Side-chain replacements in a minibinder for a single-stranded DNA-binding protein

A tryptophan sits on one of the strands that form this site on a Bacteroidales single-stranded DNA-binding protein, among both greasy and charged neighbours.

Target sequence: MENWVNKVELRGNVGFDPKLISLEDGGSFIRFSLATNETFKNRKGELHEETVWHNIIAWNGKNIPDFSQIKKGSYLHVTGRIKSVQYQTKSGTERHTYEIIAVSIKLLDRESLE

Starting binder sequence: DELEEFLLSLVPAIDEAQEEAEEAGENYVKPMEYEDSDGKPFTVYFIVEKDTGNVTIVFSSDESALKLLQ

Structure prediction before any mutation:
């Protein structure tokens, strides 16, 4: 049993057409954004809505659909793990961000509604 | 896993290449210098298609690229 858990589960819509990143020798991955439109009640009981954007990287794999099936607007269920990235800009400013590395992606059938 | 970690480390360079291609308004090649695990230099070429933003990654040395799997 591990002392840690690194697991993300998301359901939402692809924000922009995914970018394909290919190796000359045949491996490839895609990068895209996934929007979750979240509702919650504040302390006054009022409904609020917030859109949260997630950066997804997906490699070819057993539980990853053909990349061509993922397009802007696609409704997806994604599980994966968080990977932190730190780098310095040319000006020397340190930047910190994260990517979600997909372990599984499932295309869902419906969701023009939300 | 080791190739995955190296490729993830290239994400900032991929973003830069895509931004530079968009600014140029044309297909774009960005060379970047890296070192393999033995400290030997090699070049990674980021080839960007302007219409899609898709990127093809080419290594100047297959041997150096393979060492990153270690």
């Amino acid at each position: 049993m591990e002392n840690w858990v690194n697991k993300v589960e998301l359901r939402g819509n692809v924000g922009f057409d995914p970018k394909l990143i290919s190796l000359e020798d045949g491996g490839s991955f895609i990068r895209f954004s996934l929007a979750t439109n979240e509702t919650f009640k504040n302390r006054k009981g009022e409904l609020h809505e917030e859109t949260v954007w997630h950066n997804i990287i997906a490699w070819n794999g057993k539980n990853i659909p053909d990349f061509s099936q993922i397009k802007k607007g696609s409704y997806l269920h994604v599980t994966g793990r968080i990977k932190s990235v730190q780098y310095q800009t040319k000006s020397g400013t340190e930047r910190h961000t994260y990517e979600i590395i997909a372990v599984s992606i499932k295309l869902l059938d419906r969701e023009s509604l939300e | 896993d080791e190739l995955e970690e190296f490729l993830l480390s290239l994400v900032p360079a991929i973003d830069e290449a895509q931004e530079e291609a968009e600014e140029a308004g044309e297909n774009y090649v960005k060379p970047m210098e890296y070192e393999d695990s033995d400290g030997k230099p090699f070049t990674v070429y980021f080839i960007v298609e302007k219409d899609t933003g898709n990127v093809t990654i080419v290594f100047s040395s297959d041997e150096s690229a393979l060492k990153l799997l270690q």

The 70-residue binder lays its first helix across the target's strands and pairs its third strand with the target's backbone from Leu20 to Glu24. Every structure and binding outcome here is a computed prediction, and none is measured.

Each candidate is compared with the template, the best design so far. Replaced residues are always the binder's, and the partners they touch are the target's.

Q: In the helix, Pro12 rests on Tyr87 and Ile14 on Ile21. Does binding get worse or better with Pro12Val/Ile14Val?

A: Much worse, by prediction. Both valines keep those partners, but binder Thr52 loses its backbone hydrogen bond to Lys19. The altered shapes may shift how the binder sits.

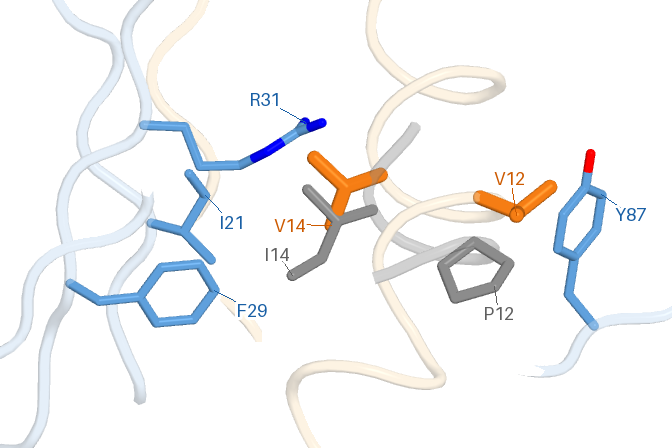
Pro12Val/Ile14Val near target Ile21 and Tyr87, with old side chains gray, new ones orange and target residues blue. Throughout, dashed lines are the polar contacts of just the one model drawn; some don't hold up in repeat predictions, and the text doesn't count them.

Q: Helix residue Glu4 touches Trp59 and forms a salt bridge with Arg81, Leu8 meets target Ile57 and Ile101, and strand residue Val58 meets Glu24. Briefly: Glu4Ile/Leu8Lys/Val58Ala and binding?

A: Predicted to impair it severely, with no reliable placement on the target. Putting a charged lysine against two isoleucines is one plausible cause.

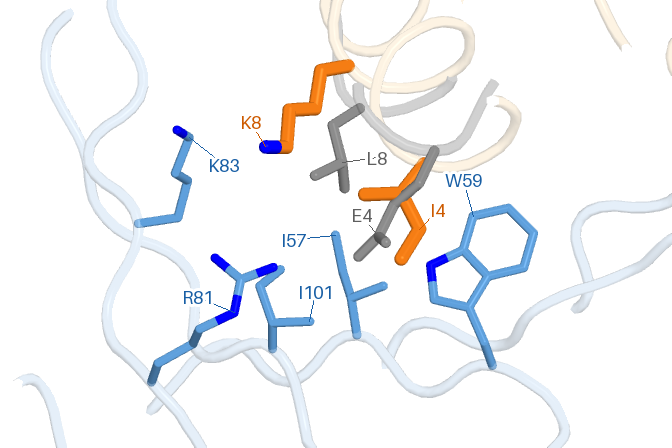
Leu8Lys and Glu4Ile near target Ile57, Trp59, Arg81 and Ile101.

Q: Phe42, in the second strand, has no lasting target contact, and Thr56, in the third, grazes Ser22 and Glu24. Does Phe42Val/Thr56Ile do anything to binding at all?

A: Not really; it is predicted to be neutral, so the template stays. Val42 stays clear and Ile56 only brushes Ser22, which suggests that neither bears much load.

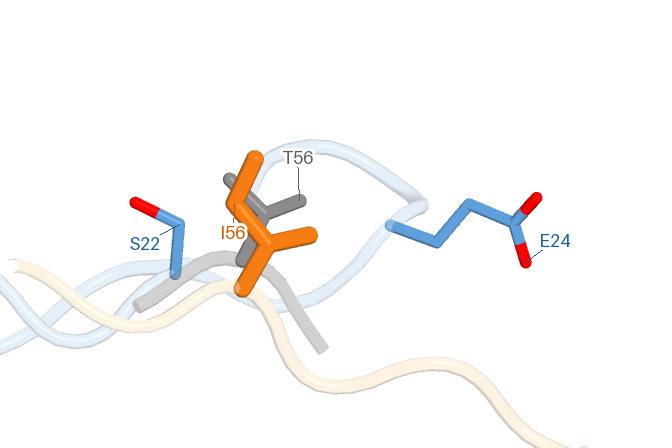
Thr56Ile beside target Ser22 and Glu24.

Q: Pro12 touches Tyr87, while binder Ile57 lies against Ile21 and Leu23 and makes backbone bonds with Ser22 and Glu24. Does Pro12Leu/Ile57Phe hold the target more tightly?

A: Seemingly not; its predicted grip loosens greatly, and no dependable bound arrangement emerges. The ring may crowd the paired strands, though losing the proline could also matter.

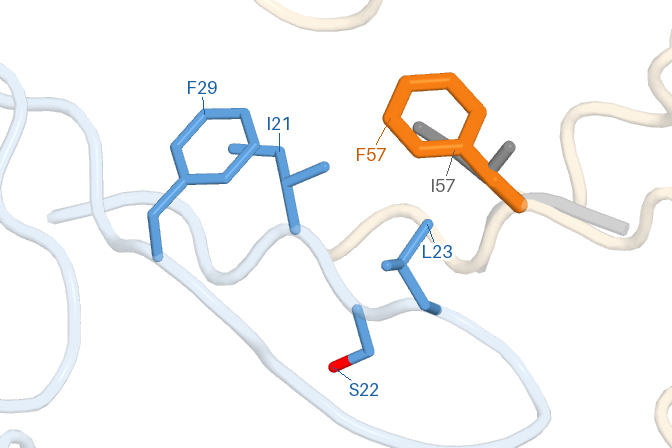
Ile57Phe near target Ile21, Leu23 and Phe29.

Q: Glu4 touches Trp59 and pairs with Arg81, and its neighbour Glu5 pairs with Lys83. Is binding worse or better with Glu4Arg/Glu5Asp?

A: Better, the prediction says, and this becomes the template. Arg4 keeps Trp59, which binder Leu8 now reaches too, while Asp5 only grazes Lys83 and binder Leu7 leaves Leu23. Fuller cover of the tryptophan may outweigh the lost salt bridges.

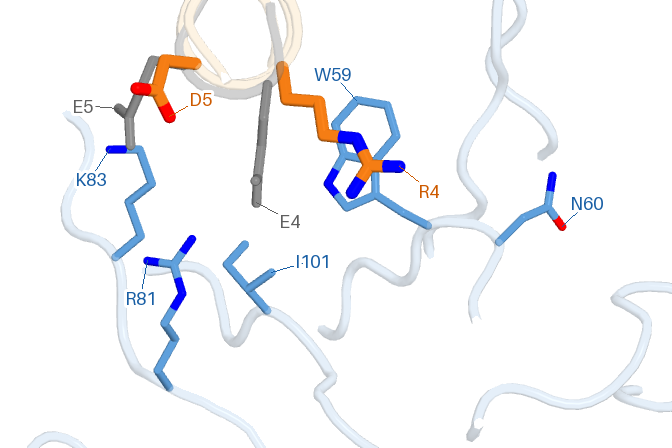
Glu4Arg/Glu5Asp near target Trp59, Arg81 and Lys83.

Q: Helix residue Val11 just reaches target Arg31, Ile57 and Glu99, and Val58 touches Glu24. Briefly: Val11Met/Val58Ile and binding?

A: No appreciable predicted effect, so neither is kept. Met11 settles against target Phe29, Arg31 and Ile57, and Ile58 keeps Glu24. Binder Leu7 regains Leu23 but Leu8 leaves Trp59, so gains and losses may cancel.

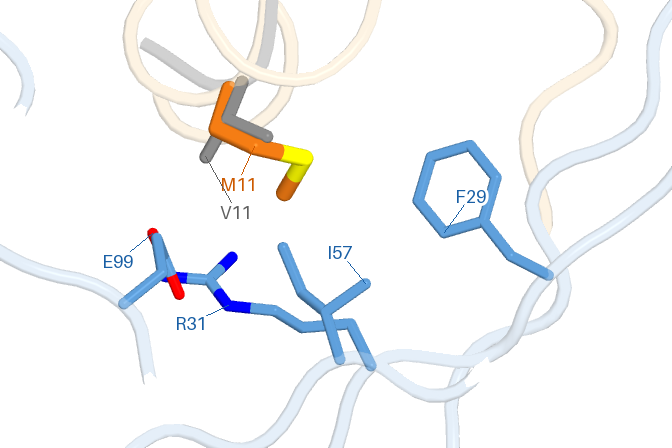
Val11Met among target Phe29, Arg31, Ile57 and Glu99.

Q: Arg4 rests on Trp59, helix residue Glu20 pairs with Lys90, and strand residue Val55 touches Ile21. Does Arg4Ala/Glu20Thr/Val55Ile change binding at all?

A: Yes, it sharply weakens predicted binding. Ala4 still touches Trp59, but binder Leu8 does not, and the Lys90 salt bridge disappears. Ile55 keeps its backbone bonds yet loses Ile21. Any of these losses could contribute.

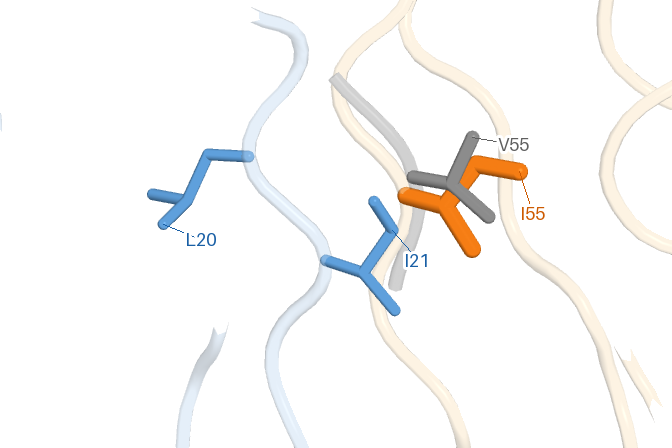
Val55Ile beside target Leu20 and Ile21.

Q: Val11 skims target Arg31, Ile57 and Glu99, Thr56 skims Ser22 and Glu24, and loop residue Ser61 has no regular partner. Does Val11Leu/Thr56Ile/Ser61Asp hold on more tightly?

A: Seemingly yes, as modelled, and all three enter the template. Leu11 nestles against target Phe29, Arg31, Ile57 and Glu99, while Ile56 grazes Ser22 and Asp61 stays free. Leucine's longer hydrophobic reach is the likeliest help, though it is not tested alone. Binder Asp62 also comes near the like-charged Asp25.

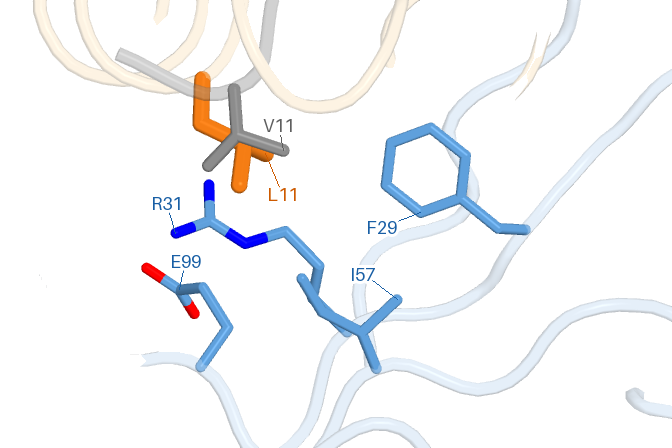
Val11Leu among target Phe29, Arg31, Ile57 and Glu99.

Q: Arg4 lies on Trp59 and Val55 on Ile21. Does binding get worse or better with Arg4Met/Val55Ala?

A: Worse, by prediction. Ala55 keeps the strand pairing but seems too short to reach Ile21. Met4 stays on Trp59, although binder Leu8 loses both that ring and target Ile57.

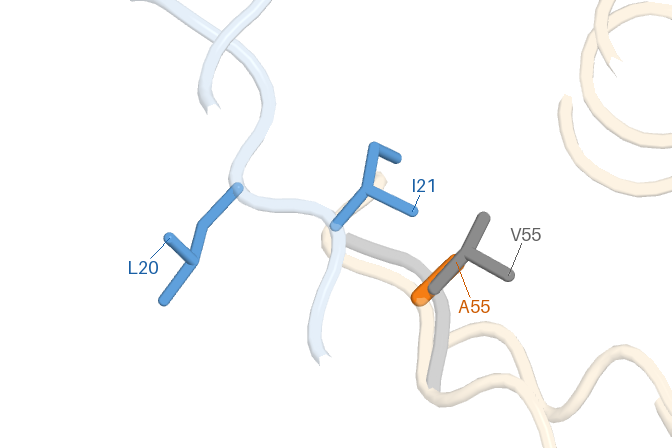
Val55Ala beside target Leu20 and Ile21.

Q: In the pairing strand, Gly53 brushes Lys19 and Val55 meets Ile21. Briefly: Gly53Tyr/Val55Phe and binding?

A: Expected to impair it greatly. Tyr53 still only brushes Lys19 and Phe55 keeps valine's contacts, but binder Thr52 loses its Lys19 bond and binder Leu3 leaves Leu23. The added rings may nudge the binder out of position.

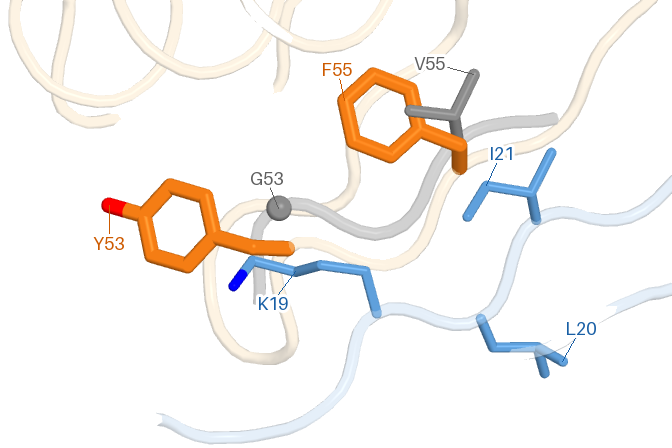
Gly53Tyr/Val55Phe near target Lys19, Leu20 and Ile21.

Q: Leu7 touches Trp59, strand residue Asn54 lies on Leu20 and hydrogen-bonds to its backbone, and Asp62, in the second helix, is near Asp25. Does Leu7Gln/Asn54Leu/Asp62Glu do anything to binding?

A: Yes, predicted binding becomes far weaker. Gln7 touches Leu23, Phe29 and Trp59, hydrogen-bonding to the last, and Glu62 avoids Asp25. However, leucine's side chain cannot make asparagine's bond to Leu20, and binder Thr52 loses its bond too, which may outweigh those gains.

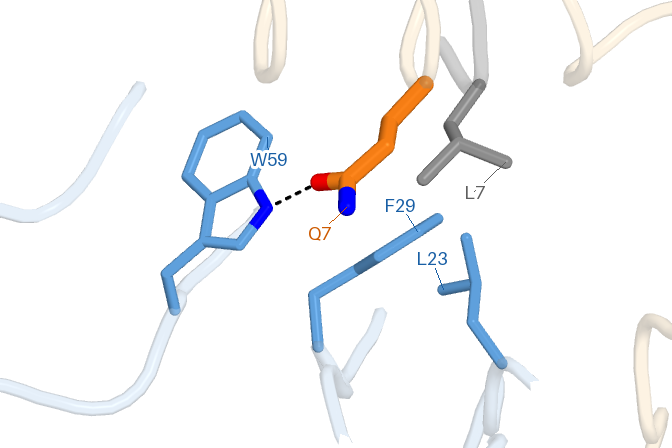
Leu7Gln near target Leu23, Phe29 and Trp59.

Q: Helix residue Glu19 has no settled partner, and Val58 rests against Glu24. Does Glu19Arg/Val58Arg hold the target more tightly?

A: Seemingly yes; its predicted grip tightens, making it the template. Arg58 lies along Glu24 and adds a salt bridge, and binder Ile56 now meets that glutamate too. Since Arg19 finds no partner, the new charge pair is the likelier cause.

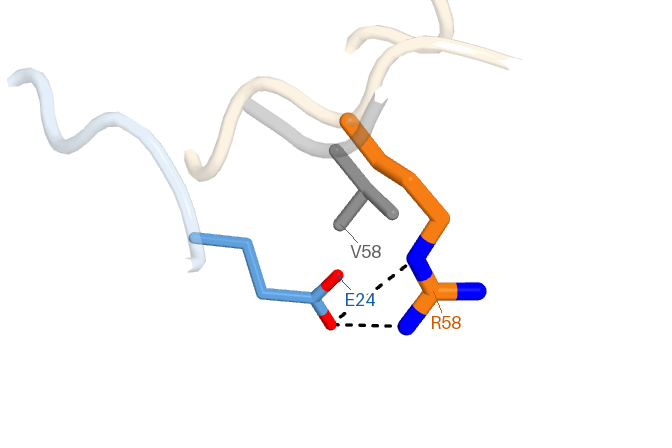
Val58Arg beside target Glu24.

Q: Leu11 contacts target Phe29, Arg31, Ile57 and Glu99, and Arg58 pairs with Glu24. Is binding worse or better with Leu11Ile/Arg58Lys?

A: Worse, as computed. Ile11 misses Phe29, and Lys58 touches Glu24 without a salt bridge. Branching and reach apparently matter even when greasiness and charge are preserved.

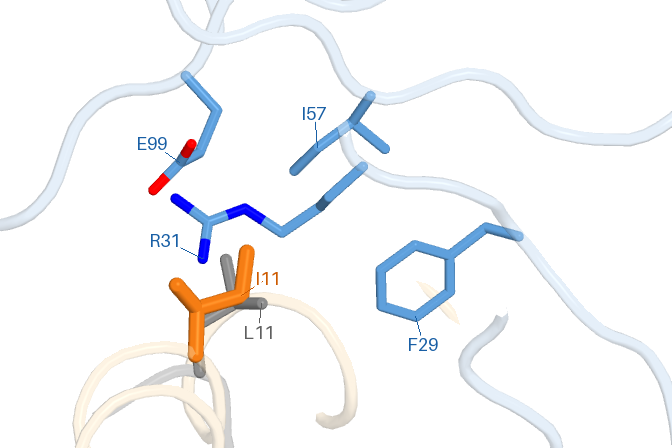
Leu11Ile among target Phe29, Arg31, Ile57 and Glu99.

Q: Arg4 sits against Trp59 and Ile14 against Ile21. Briefly: Arg4Tyr/Ile14Leu and binding?

A: Predicted to impair it. Both new residues keep those partners, but binder Leu3 loses Leu23 and binder Leu8 loses target Ile57 and Trp59. The helix may be seated less snugly.

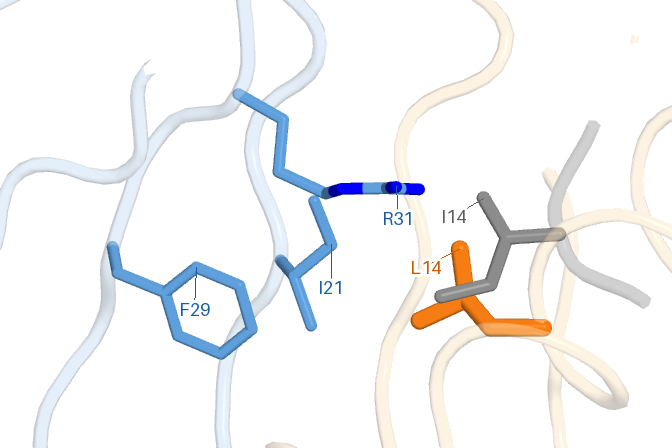
Ile14Leu near target Ile21, Phe29 and Arg31.

Q: Arg4 touches Trp59, Met32 in the first strand grazes Lys90, and Asn54 bonds to Leu20. Does Arg4Val/Met32Trp/Asn54Trp affect binding at all?

A: Yes, it weakens modelled binding a great deal. Val4 keeps Trp59 and Trp32 leans on Lys90, but Trp54 touches Leu20 without the hydrogen bond. That loss may be compounded by binder Leu8 leaving Trp59 and binder Lys30 approaching the like-charged Lys90.

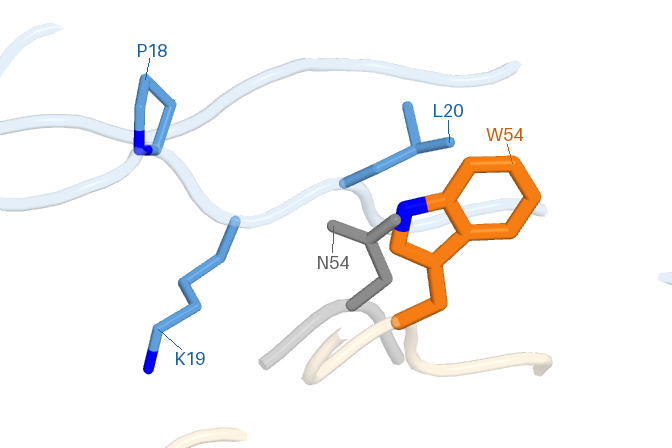
Asn54Trp near target Pro18, Lys19 and Leu20.

Q: Ile14 meets Ile21, and Asn54 bonds to the Leu20 backbone. Does Ile14Tyr/Asn54Tyr hold on more tightly?

A: Seemingly not; its predicted grip is far looser, and its position on the target is uncertain. Both sites may be too cramped for tyrosine, but there are no reliable contacts to confirm this.

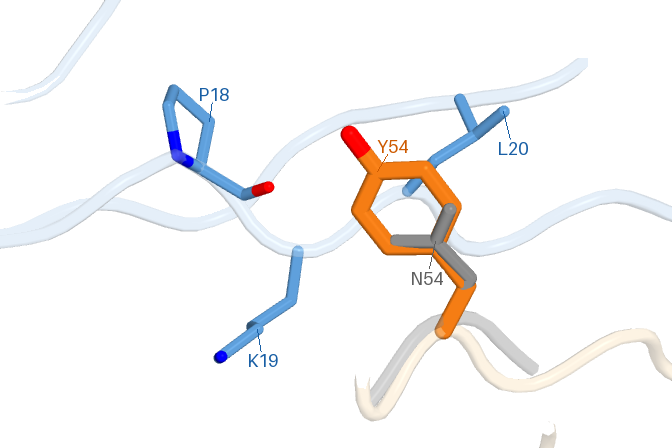
Asn54Tyr, overlaid on the template's pose, near target Pro18, Lys19 and Leu20.

Q: Arg4 rests on Trp59, and helix residue Asp15 forms a salt bridge with Arg31. Does binding get worse or better with Arg4Met/Asp15Trp?

A: Worse, according to the prediction. Met4 keeps Trp59, and Trp15 lies against Arg31 and Thr97, which probably does not repay the lost charge pair. Binder Leu8, Leu11 and Val55 also lose Trp59, Arg31 and Ile21, respectively.

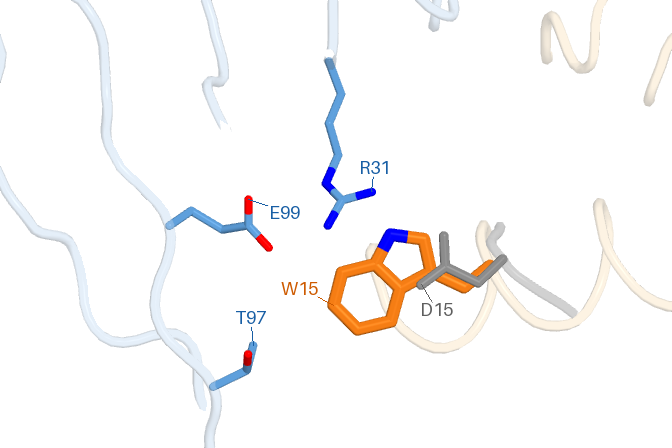
Asp15Trp near target Arg31, Thr97 and Glu99.

Q: In the current template, Asp5 forms a salt bridge with Lys83, as Arg58 does with Glu24. Briefly: Asp5Glu/Arg58Lys and binding?

A: Expected to impair it. Glu5 keeps its bridge, and binder Leu8 trades Val85 for Ile101. Lys58 again touches Glu24 without bridging, which is the likeliest cost.

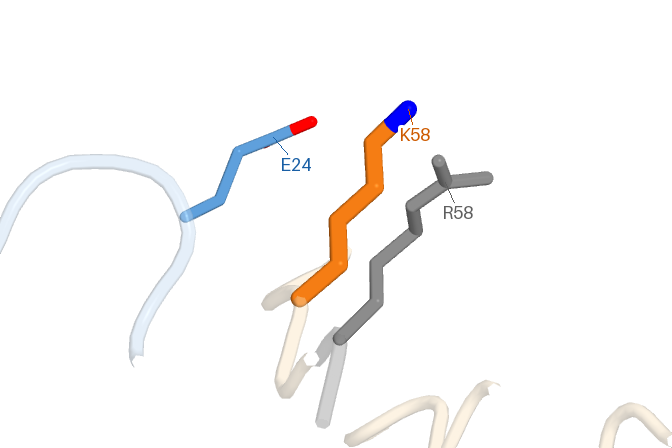
Arg58Lys beside target Glu24.

The best design overall carries Glu4Arg/Glu5Asp/Val11Leu/Glu19Arg/Thr56Ile/Val58Arg/Ser61Asp and is predicted to bind far better than the start.

Final sequence: DELRDFLLSLLPAIDEAQREAEEAGENYVKPMEYEDSDGKPFTVYFIVEKDTGNVIIRFSDDESALKLLQ

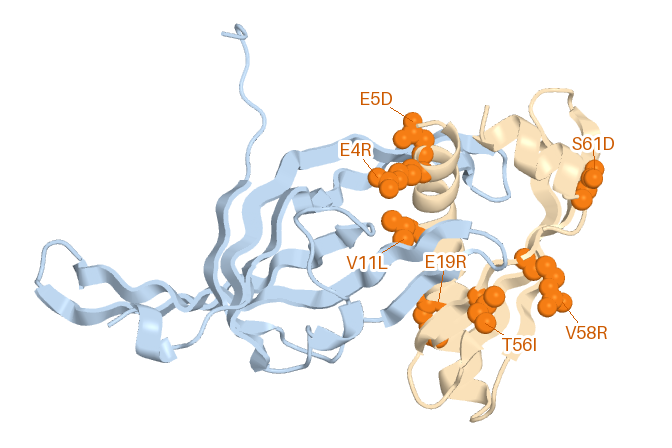
The whole final complex, with the target pale blue, the binder pale orange and side chains that differ from the start as orange spheres.

No replacement is tested alone, so preferences at single positions are inferences. Along the binder's pairing strand, the predictions favor Asn54 for its hydrogen bond to Leu20, compact Val55 against Ile21, and hydrophobic Ile57 and Phe59 against Leu23. They also favor arginine over lysine at 58 for pairing with Glu24, and an intact backbone bond from the adjoining Thr52 to Lys19.

Along the binder's helix, they favor Arg4, Leu7 and Leu8 around the target's Trp59, Leu11 reaching Phe29, Pro12 on Tyr87 and Ile14 on Ile21, with Asp5 and Asp15 meeting Lys83 and Arg31. They argue against a lysine at 8, aromatic bulk at binder positions 14, 53 to 55 and 57, and giving up the polar bonds at 15 or 54 for a larger greasy side chain.